# Changes at the interface of a minibinder for a Bacteroidota peptidase A2 domain

The target was a peptidase A2 domain-containing protein from Bacteroidota.

Target sequence: MAKKKVDTVVKLSIENMEKSGHHLFLNLKINGKRCRFLLDTGASKTVIGKEWFEKNIGKEKLKTIKQETSGLHSVVSESYYGKIDLLELGSLQVKKYTSAVVELAHVNGMYSKFKIKKISGILGSDLLLQLNAVIDYKNATLTLS

Starting minibinder sequence: SIILPLFLKNVSVKPVDKKNVLMTLRFPKEQREVFYRVANAVIEIIREGMRRNPRFTAKKRIFEKGGKVYLEVEMDASDFLYLPLSLIRKYVQ

Computed backbone of the complex, before any changes:
């Protein structure tokens, strides 16, 4: 007999950001540490903030990808990725997840202007699809399985 | 893509008043070609924002000063959030 899957319900905070519309936030844990994420269906990939990653996981755990432009005065760009051991959304667990790591200081600077607590990352469509997400605006919940 | 990392490395944002911020993208003039690649991506996102919201206003200018090339954009703080979020949406794979 197949065991019934248990849905996990996570509370969303919905904040009015005026011209930017309503933004959705949730709390979750990365490697046992509580953090706050923006829920963004428009983002293809989940993103962890570089500032939070360096402080809570460690700079040595970052993978750096360098790309160099061609031309006489070349420019080096740096992109970052990092592996986390455990992502927890309510009782649901995602193990050994590799995430893009992006500087979020400018996003958090603007949230601060609206008296919104800073975010440690952005939960994107990759995980929303993988976890069968249902966004319930009426009840301000995110249901996952 | 190089757009998001180069934007993040070369941008600064400061308040102008309670509602507005000034975004400054700055490159050495020797990197003018790369500057325009990043600046044009930013300008296109601003144009998209203006099409979506008729009350979206952004004052932008490009100039050179002191061996550097600049894009300055003055906009409402809530409109500014659209910019880094759009760059993340577009360029993180």
């Amino acid at each position: 007999m197949a065991k019934k899957k248990v849905d996990t319900v996570v509370k969303l905070s919905i904040e009015n950001m005026e011209k930017s519309g309503h933004h959705l936030f949730l709390n979750l844990k990365i490697n046992g540490k509580r953090c706050r994420f923006l829920l963004d269906t428009g983002a293809s990939k989940t993103v962890i903030g570089k500032e939070w990653f360096e402080k809570n996981i460690g700079k040595e755990k970052l993978k750096t990808i360098k790309q160099e432009t061609s031309g006489l005065h070349s420019v080096v760009s740096e992109s970052y990725y990092g592996k986390i051991d455990l992502l927890e959304l309510g009782s649901l667990q995602v193990k050994k997840y590799t995430s893009a790591v992006v500087e979020l200081a400018h996003v958090n600077g603007m949230y601060s202007k609206f008296k919104i607590k800073k975010i440690s990352g952005i939960l994107g469509s990759d995980l929303l699809l993988q976890l069968n997400a249902v966004i319930d605006y009426k009840n301000a919940t995110l249901t996952l399985s | 893509s190089i757009i998001l990392p180069l934007f993040l490395k070369n941008v600064s944002v400061k308040p102008v008043d309670k509602k507005n911020v000034l975004m400054t993208l700055r490159f050495p003039k020797e990197q003018r070609e790369v500057f325009y690649r990043v600046a044009n991506a930013v300008i296109e996102i601003i144009r998209e924002g203006m099409r979506r919201n008729p009350r979206f206003t952004a004052k932008k200018r490009i100039f050179e000063k002191g061996g550097k090339v600049y894009l300055e954009v003055e906009m409402d703080a809530s409109d500014f959030l659209y910019l880094p979020l759009s760059l993340i949406r577009k360029y993180v794979q």

The structures were computed, and the binding changes given here are a computational model's expectations; neither was measured in an experiment.

## Helix 1 and the nearby loops

The first design carried Ser1Asn, Leu6Asp, Leu8Lys and Asp79Gln. With these four changes, the overall complex was predicted to be much more loosely bound. In the parent, Leu6 on the binder's helix 1 lay against target Val75 and Ser77, Leu8 was lightly placed near Val102, Glu103 and His106, and Asp79 on helix 3 formed a salt bridge with target Lys19. The model reached no reliable arrangement for the variant, so its new contacts cannot be read. Placing a charge at Leu6, against Val75, may have contributed. The starting design remained the parent.

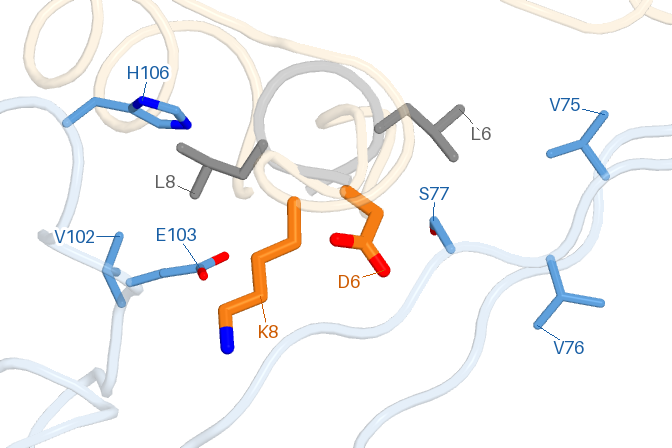
Leu6Asp and Leu8Lys laid onto the parent's pose, near target Val75, Val76, Ser77, Val102, Glu103 and His106, with the old side chains gray, the new ones orange and the target's residues blue. Only one of the repeated predictions is pictured each time, with dashes for its possible hydrogen bonds; a bond that most other predictions lack is treated as absent in the text.

The next design had one change, Lys19Asn, in a loop of the binder. Predicted binding of the target by this binder after Lys19Asn remained comparable. Neither the binder's lysine nor the asparagine that replaced it held a steady contact with the target, which is consistent with so small an effect. The parent was kept.

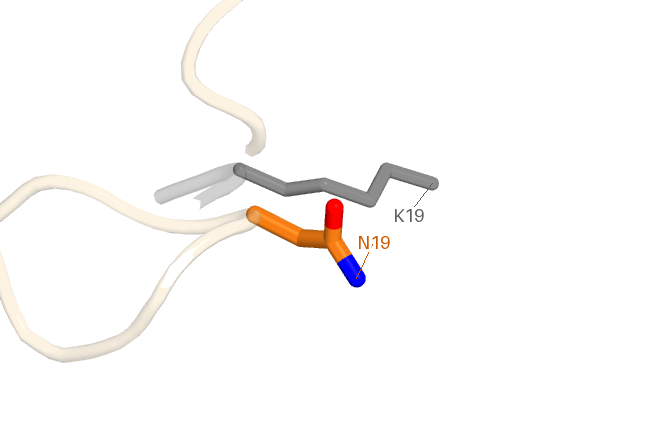
Lys19Asn in the binder's loop, with no target residue close enough to be drawn.

Another design combined Lys18Tyr, Gln31Ile and Asn53Phe, all in loops, with Ile88Trp on helix 3. After these changes, the affinity for the target was predicted to be much lower. In the parent, Gln31 rested on target Val75 and Ile88 on Val102 and Ile122, while Lys18 and Asn53 made only slight contact with target Lys113 and Lys19 respectively. No dependable pose emerged for the variant. Tryptophan is much larger than isoleucine and may have been hard to fit at position 88, but the four changes were not separated. The parent was unchanged.

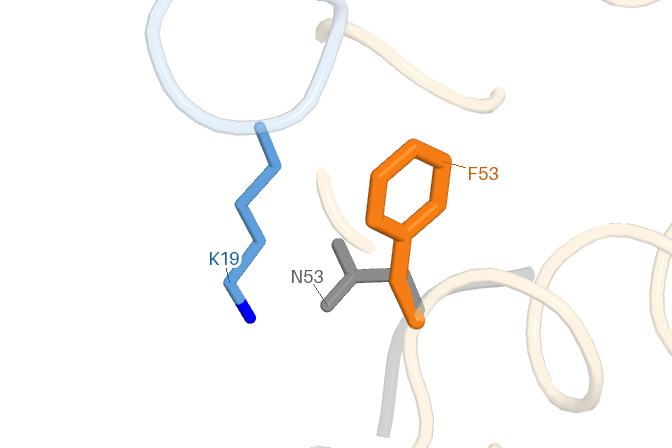
Asn53Phe laid onto the parent's pose, near target Lys19.

## Helix 3 beside Asp40, Val102 and Ile122

The following design brought together Pro15Leu, Lys18Gln, Ile88Gln and Arg89Lys. With this set, the overall complex was predicted to be far more loosely bound. The parent's Arg89, on helix 3, paired with target Asp40 and lay against Gly42 and Ala43; its neighbor Ile88 covered Val102 and Ile122. Pro15 and Lys18 only grazed Lys113. The variant's pose was too uncertain to show what replaced these contacts. Polar glutamine is a poorer match than isoleucine for Val102 and Ile122, which may be part of the reason. The starting design was still the parent.

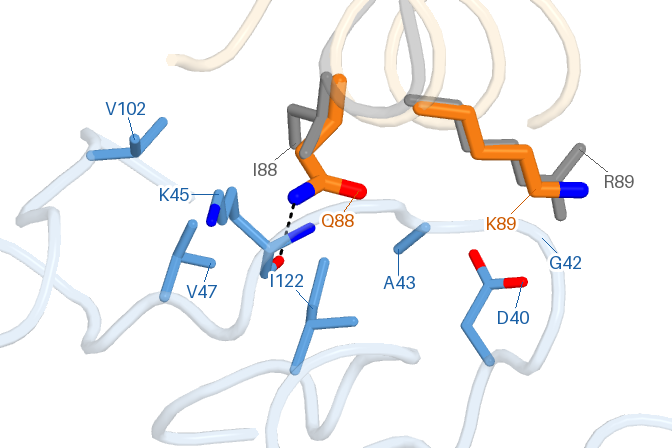
Arg89Lys and Ile88Gln near target Asp40, Gly42, Ala43, Lys45, Val47, Val102 and Ile122.

Ala77Trp was then made alone, at the start of helix 3. Binding of the target by this binder after Ala77Trp was predicted to remain comparable. Ala77 had rested on target Lys113 and Phe114; Trp77 rested on Met110 and Lys113 instead, and the backbone of neighboring Ser78 gained a hydrogen bond to target Ser20. The exchange of Phe114 for Met110 may have left the balance much as it was. The change was not carried forward.

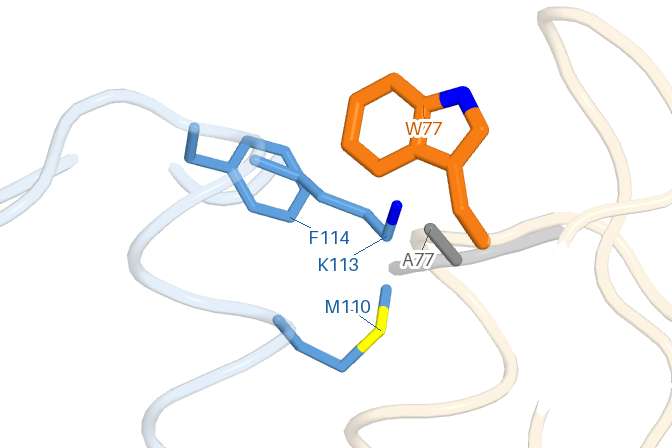
Ala77Trp near target Met110, Lys113 and Phe114.

A further design contained Lys18Gly, Leu81Val, Leu85Met and Ile88Lys. After these four changes, the affinity for the target was predicted to be much lower. Three of the positions lie on helix 3. In the parent, Leu81 contacted target Val107, Met110 and Tyr111, Leu85 contacted Leu38 and Val107, and Ile88 contacted Val102 and Ile122. No trustworthy pose was obtained for the variant. A lysine charge facing Val102 and Ile122 is a plausible cost, though its share cannot be isolated. The parent stayed in place.

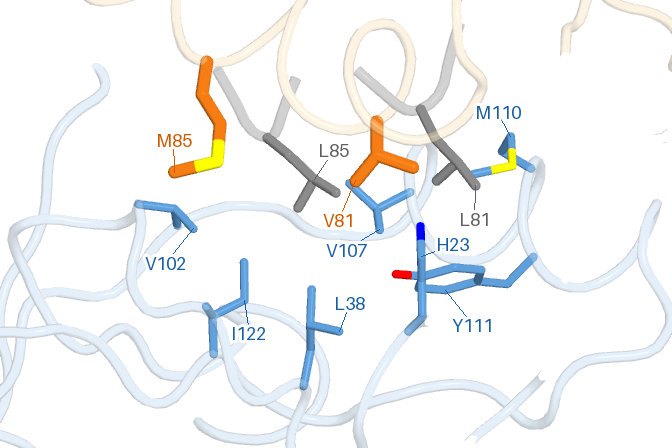
Leu81Val and Leu85Met near target His23, Leu38, Val102, Val107, Met110, Tyr111 and Ile122.

Arg89Leu was tested alone near the end of helix 3. With Arg89Leu, the overall complex was predicted to be much more loosely bound. Leu89 still lay against target Asp40, Gly42 and Ala43, but the salt bridge with Asp40 was gone, and neighboring Ile88 lost its contact with Ile122. Leucine has no charge to pair with Asp40, and it gained no new contact that might have compensated. Arg89 was therefore retained in the parent.

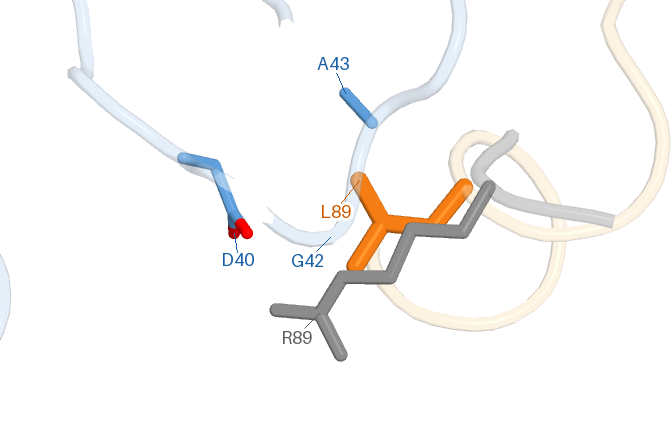
Arg89Leu near target Asp40, Gly42 and Ala43.

## From helix 1 across the strands

The next design joined Leu8Glu on helix 1, Val21Phe on strand 2, Arg55Asp in a loop and Leu85Met on helix 3. Predicted binding of the target by this binder after these changes deteriorated sharply. Glu8 formed a salt bridge with target Lys50 but sat close to the like-charged Glu103. Phe21 moved from Met110 to Lys113. Asp55 kept the backbone hydrogen bond to target Lys19, and Met85 kept Leu38 and Val107. Elsewhere, Leu6 lost Val75, Glu30 lost His73 and Ala77 lost Lys113, while Leu81 gained Met17. Repulsion between Glu8 and Glu103 may have contributed. None of the changes entered the parent.

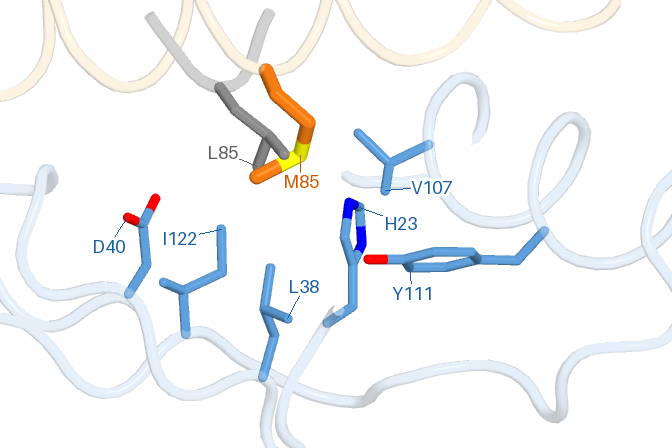
Leu85Met near target His23, Leu38, Asp40, Val107, Tyr111 and Ile122.

Leu8Lys, Val13Arg, Ser78Asp and Phe80Met were then introduced together. After this combination, the affinity for the target was predicted to be much lower. Lys8 made a hydrogen bond to the backbone of target Glu103, and Arg13 kept only a slight contact with His106. On helix 3, Asp78 lost Phe114, while Met80 lost both His106 and Met110. Val11, Arg55 and Ala77 also lost contacts, although Leu81 and Tyr82 gained some. The loss of aromatic Phe80 from beside His106 and Met110 is one possible cause. The parent remained the starting design.

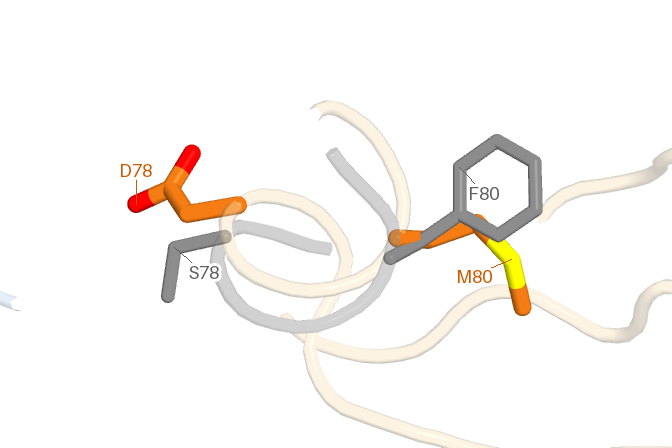
Ser78Asp and Phe80Met, with the parent binder laid onto the new pose and no target residue close enough to be drawn.

Glu72Lys, on strand 4 of the binder, came next as a single change. With Glu72Lys, the overall complex was predicted to be more tightly bound. It reversed the charge of the side chain, yet neither Glu72 nor Lys72 had a steady contact with the target. The contacts therefore do not explain the result. Lys72 was carried forward, and the starting design with this change became the parent.

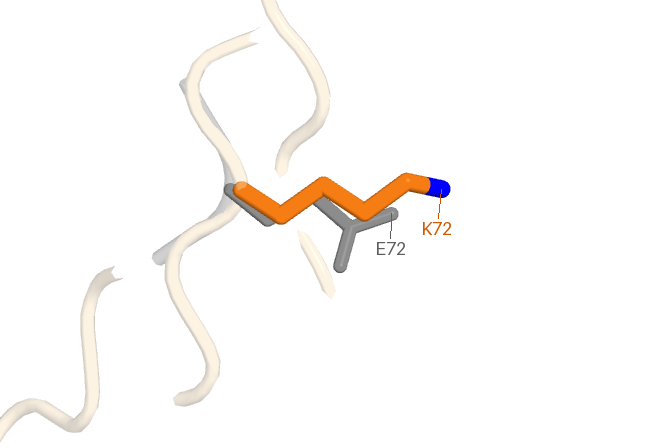
Glu72Lys on strand 4, with no target residue close enough to be drawn.

## Around target Lys19, Lys113 and Phe114

On this parent, a design combined Leu8Arg, Gln31Met, Asn53Tyr and Asp79Trp. Binding of the target by this binder after these changes was predicted to deteriorate severely. Arg8 gained a salt bridge with target Glu103, and Met31 contacted His73 as well as Val75. Tyr53 lost the slight contact with target Lys19. Trp79 lay against Lys19 and Ser20 but gave up Asp79's salt bridge with Lys19; Asp76 gained one there. Leu6, Glu30 and Arg55 lost contacts elsewhere. Replacing acidic Asp79 beside a lysine may have been unfavorable, but the cause cannot be assigned. The parent kept only Lys72.

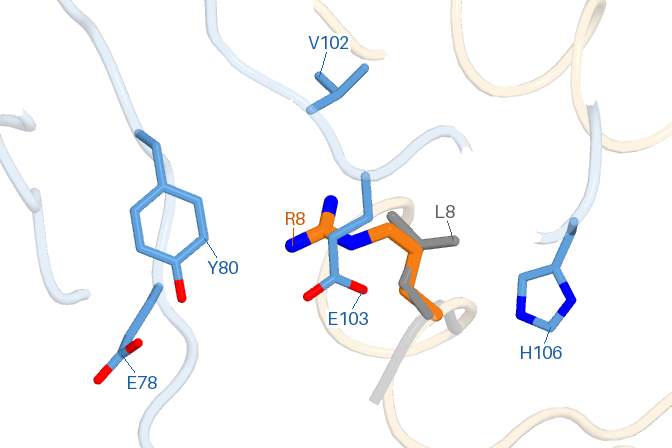
Leu8Arg near target Glu78, Tyr80, Val102, Glu103 and His106.

A different set followed: Pro15Asp on strand 1, Phe56Tyr in a loop, and Ser78Leu and Pro84Asn on helix 3. After these changes, the affinity for the target was predicted to be higher. Asp15 formed a salt bridge with target Lys113, which Pro15 had only grazed. Leu78 reached Met17, Lys19 and Ser20 in addition to Phe114, the one residue Ser78 had touched. Tyr56 made slight contact with Lys19, whereas Asn84 held Val107 less firmly than Pro84 had. The new charge pair and the larger nonpolar side chain at position 78 may both have helped, but they were not tested apart. All four changes joined Lys72 in the parent.

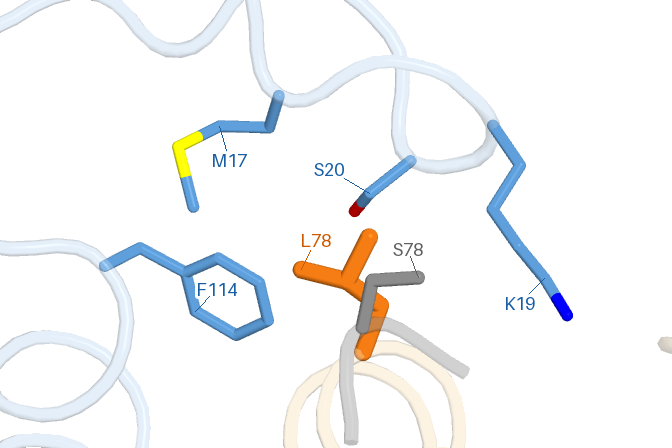
Ser78Leu near target Met17, Lys19, Ser20 and Phe114.

From this parent, a design was made with Leu4Phe, Leu78Trp, Arg89Gln and Tyr91Val. With these changes, the overall complex was predicted to be more loosely bound. Phe4 touched target Val102 only lightly, where Leu4 had been firmly placed. Trp78 lost Met17 but gained a hydrogen bond to Ser20. Gln89 lost the salt bridge with Asp40 and the contact with Gly42, and Val91 lost Tyr91's hydrogen bond to Ser79 and its packing there and on Val102. The loss of these two polar links is a likely contributor. The parent was left as it was.

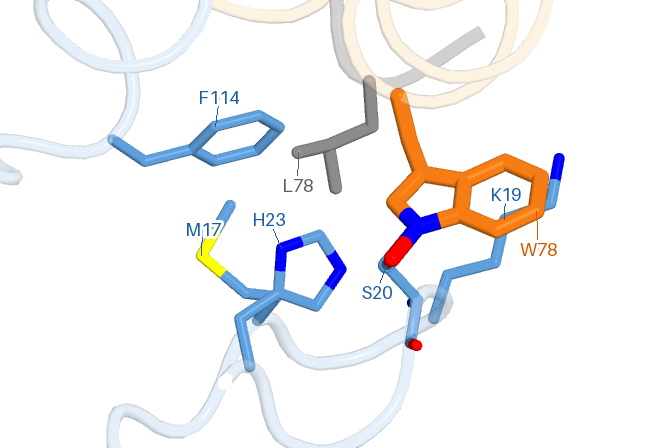
Leu78Trp near target Met17, Lys19, Ser20, His23 and Phe114.

Lys19Asn was also made alone in this parent. Predicted binding of the target by this binder after Lys19Asn remained comparable. The binder's Lys19 had no steady contact, and Asn19 made only a slight one with target Phe114. So marginal a contact would be expected to matter little. Lys19 stayed in the parent.

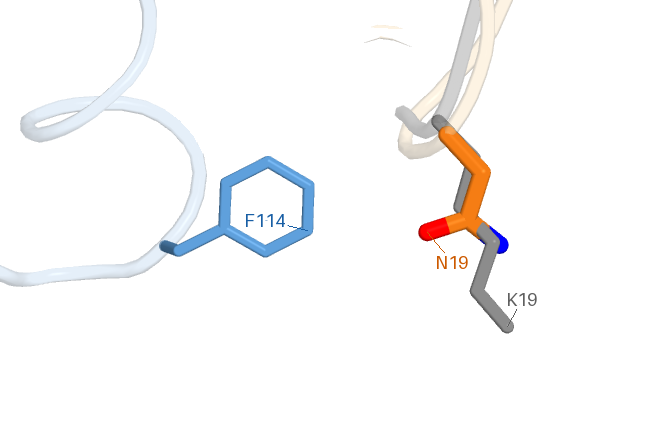
Lys19Asn near target Phe114.

The next design changed four helix 3 and strand 4 positions: Asp76Ser, Ala77Asn, Leu78Gln and Arg89Phe. After this set, the affinity for the target was predicted to be about the same. Ser76 lost the salt bridge with target Lys19, and Gln78 kept only Phe114. Asn77 gained Met110 and a hydrogen bond to Lys113. Phe89 lost the charge pair with Asp40 but still lay against that residue, Gly42 and Ala43, and added Ile122. These gains may have offset the losses. The parent was not replaced.

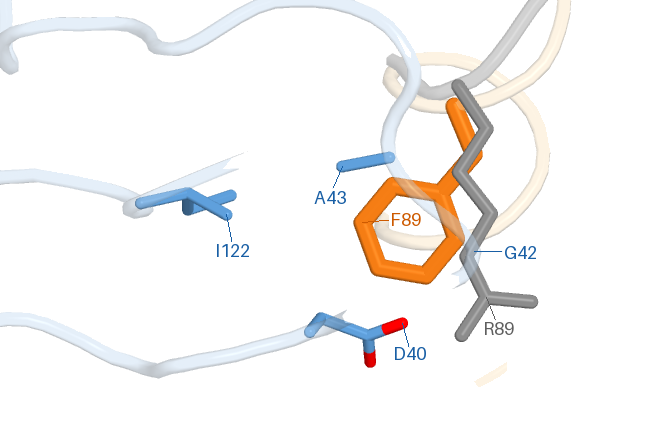
Arg89Phe near target Asp40, Gly42, Ala43 and Ile122.

## The middle of helix 3 and the outer contacts

Val11Leu, Leu78Ala, Leu81Glu and Arg89Ile formed the following design. With them, the overall complex was predicted to be far more loosely bound. Leu11 still rested on target His106. Ala78 kept Phe114 but lost Met17, Lys19 and Ser20. Glu81 gained Met17 and a hydrogen bond to Ser20, but gave up His23 and Val107. Ile89 kept only Ala43 and lost the salt bridge with Asp40. A charged glutamate among Met17, Met110 and Tyr111 was probably unfavorable, although the other changes may have mattered too. The parent did not change.

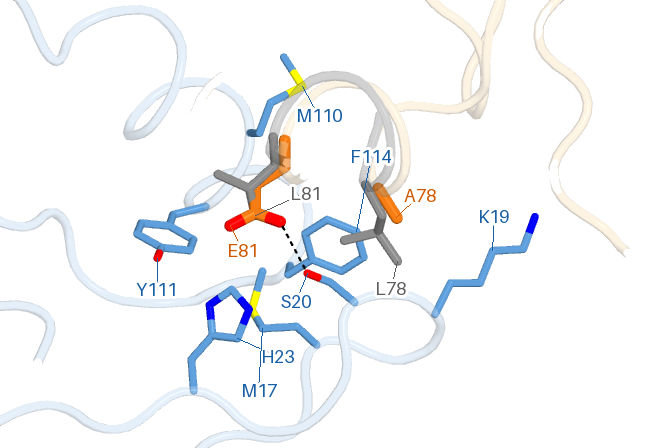
Leu81Glu and Leu78Ala near target Met17, Lys19, Ser20, His23, Met110, Tyr111 and Phe114.

Val21Pro, Val34Ala, Leu81Ile and Val92Ile were then combined. Binding of the target by this binder after these changes was predicted to deteriorate. Pro21 kept Met110, but Ala34 lost Thr69 and Ile81 lost His23 and Val107. Ile92 gained Val47, Ala100 and Val102, while the backbone hydrogen bonds from position 92 to Ser44 and Lys45 disappeared. Tyr91 also lost its contacts with Ser79. The smaller Ala34 may have covered less of the target, but no single change can be held responsible. The parent was retained.

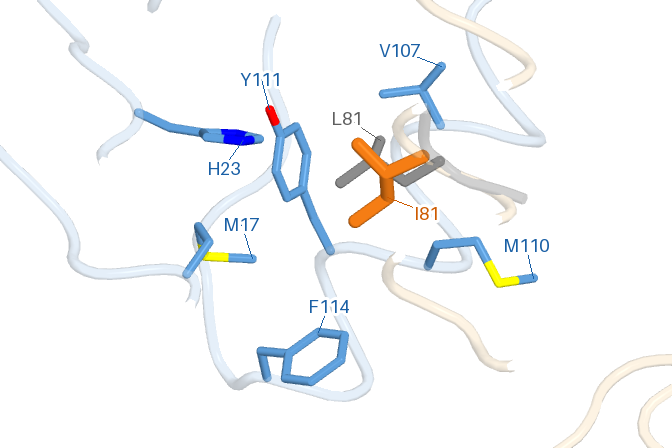
Leu81Ile near target Met17, His23, Val107, Met110, Tyr111 and Phe114.

Asp17Asn, Glu33Arg, Arg37Glu and Asn84Leu made up another design. After these changes, the affinity for the target was predicted to be about the same. Asn17 kept the backbone hydrogen bond to target Lys113. On helix 2, Arg33 touched Ser70 and Gly71 only lightly, and Glu37 lost Arg37's slight contact with Thr69 and Ser70. Leu84 lay more firmly on His106 and Val107 than Asn84 had, but Phe80, Ile88 and Tyr91 each lost a contact elsewhere. Those losses may have cancelled the gain from the larger nonpolar side chain. The changes were not carried forward.

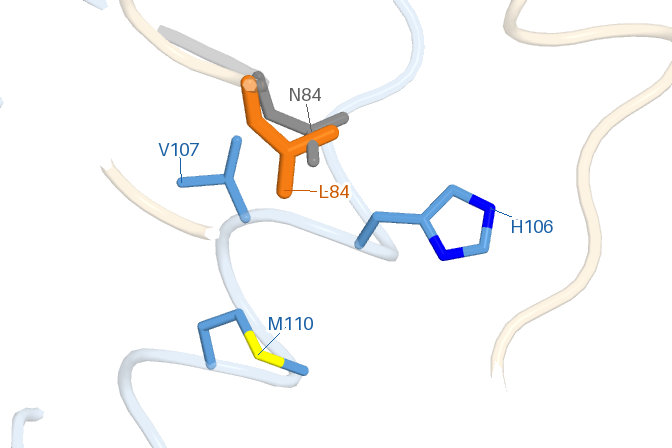
Asn84Leu near target His106, Val107 and Met110.

The best design overall was therefore the parent carrying Glu72Lys, Pro15Asp, Phe56Tyr, Ser78Leu and Pro84Asn. Its binding was predicted to be far stronger than that of the starting design, with a confidently modelled interface.

Final minibinder sequence: SIILPLFLKNVSVKDVDKKNVLMTLRFPKEQREVFYRVANAVIEIIREGMRRNPRYTAKKRIFEKGGKVYLKVEMDALDFLYLNLSLIRKYVQ

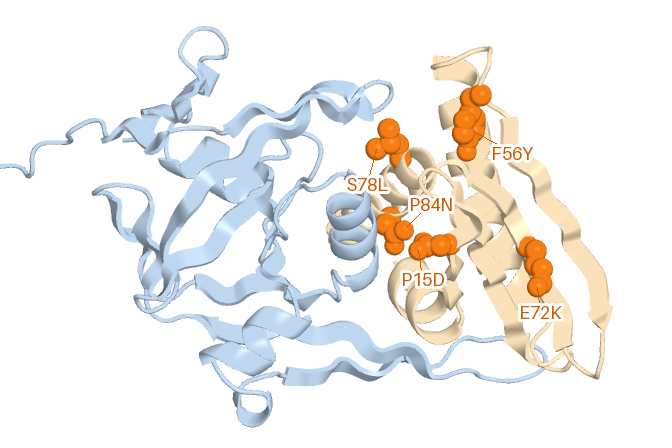
The whole final complex, with the target pale blue, the binder pale orange and the side chains that differ from the start shown as orange spheres.

## What this target wants from a binder

The predictions favor a binder whose helix 3 carries most of the interface. Leu81, Leu85 and Ile88 supply nonpolar side chains to a surface that includes target Leu38, Val102, Val107, Met110, Tyr111 and Ile122. Polar or charged replacements at 81 and 88 appeared only in weaker designs, as did the nonpolar alternatives tried there, but always alongside other changes. Phe80 suits His106 and Met110, with the same reservation.

At position 89, a basic side chain that can pair with Asp40 is favored. Leucine alone was predicted to be much weaker, although phenylalanine was tolerated within one combination. Acidic residues suit the lysines at the other end: Asp15 faces Lys113, while Asp76 and Asp79 face Lys19. Asp76 was not strictly required, since serine was tolerated in a combination. Leu78 offers broad nonpolar contact, yet glutamine was tolerated in that same set.

On helix 1, leucines at 4 and 6 suit the surface near Val102, Val75 and Ser77. Charges at position 8 are best avoided: they occurred only in much weaker combinations, even when they paired with the target. Binder position 19 appears free to vary, and Ala77 accepted tryptophan alone. Lys72 is favored on the strength of a single change, for a reason the contacts do not reveal.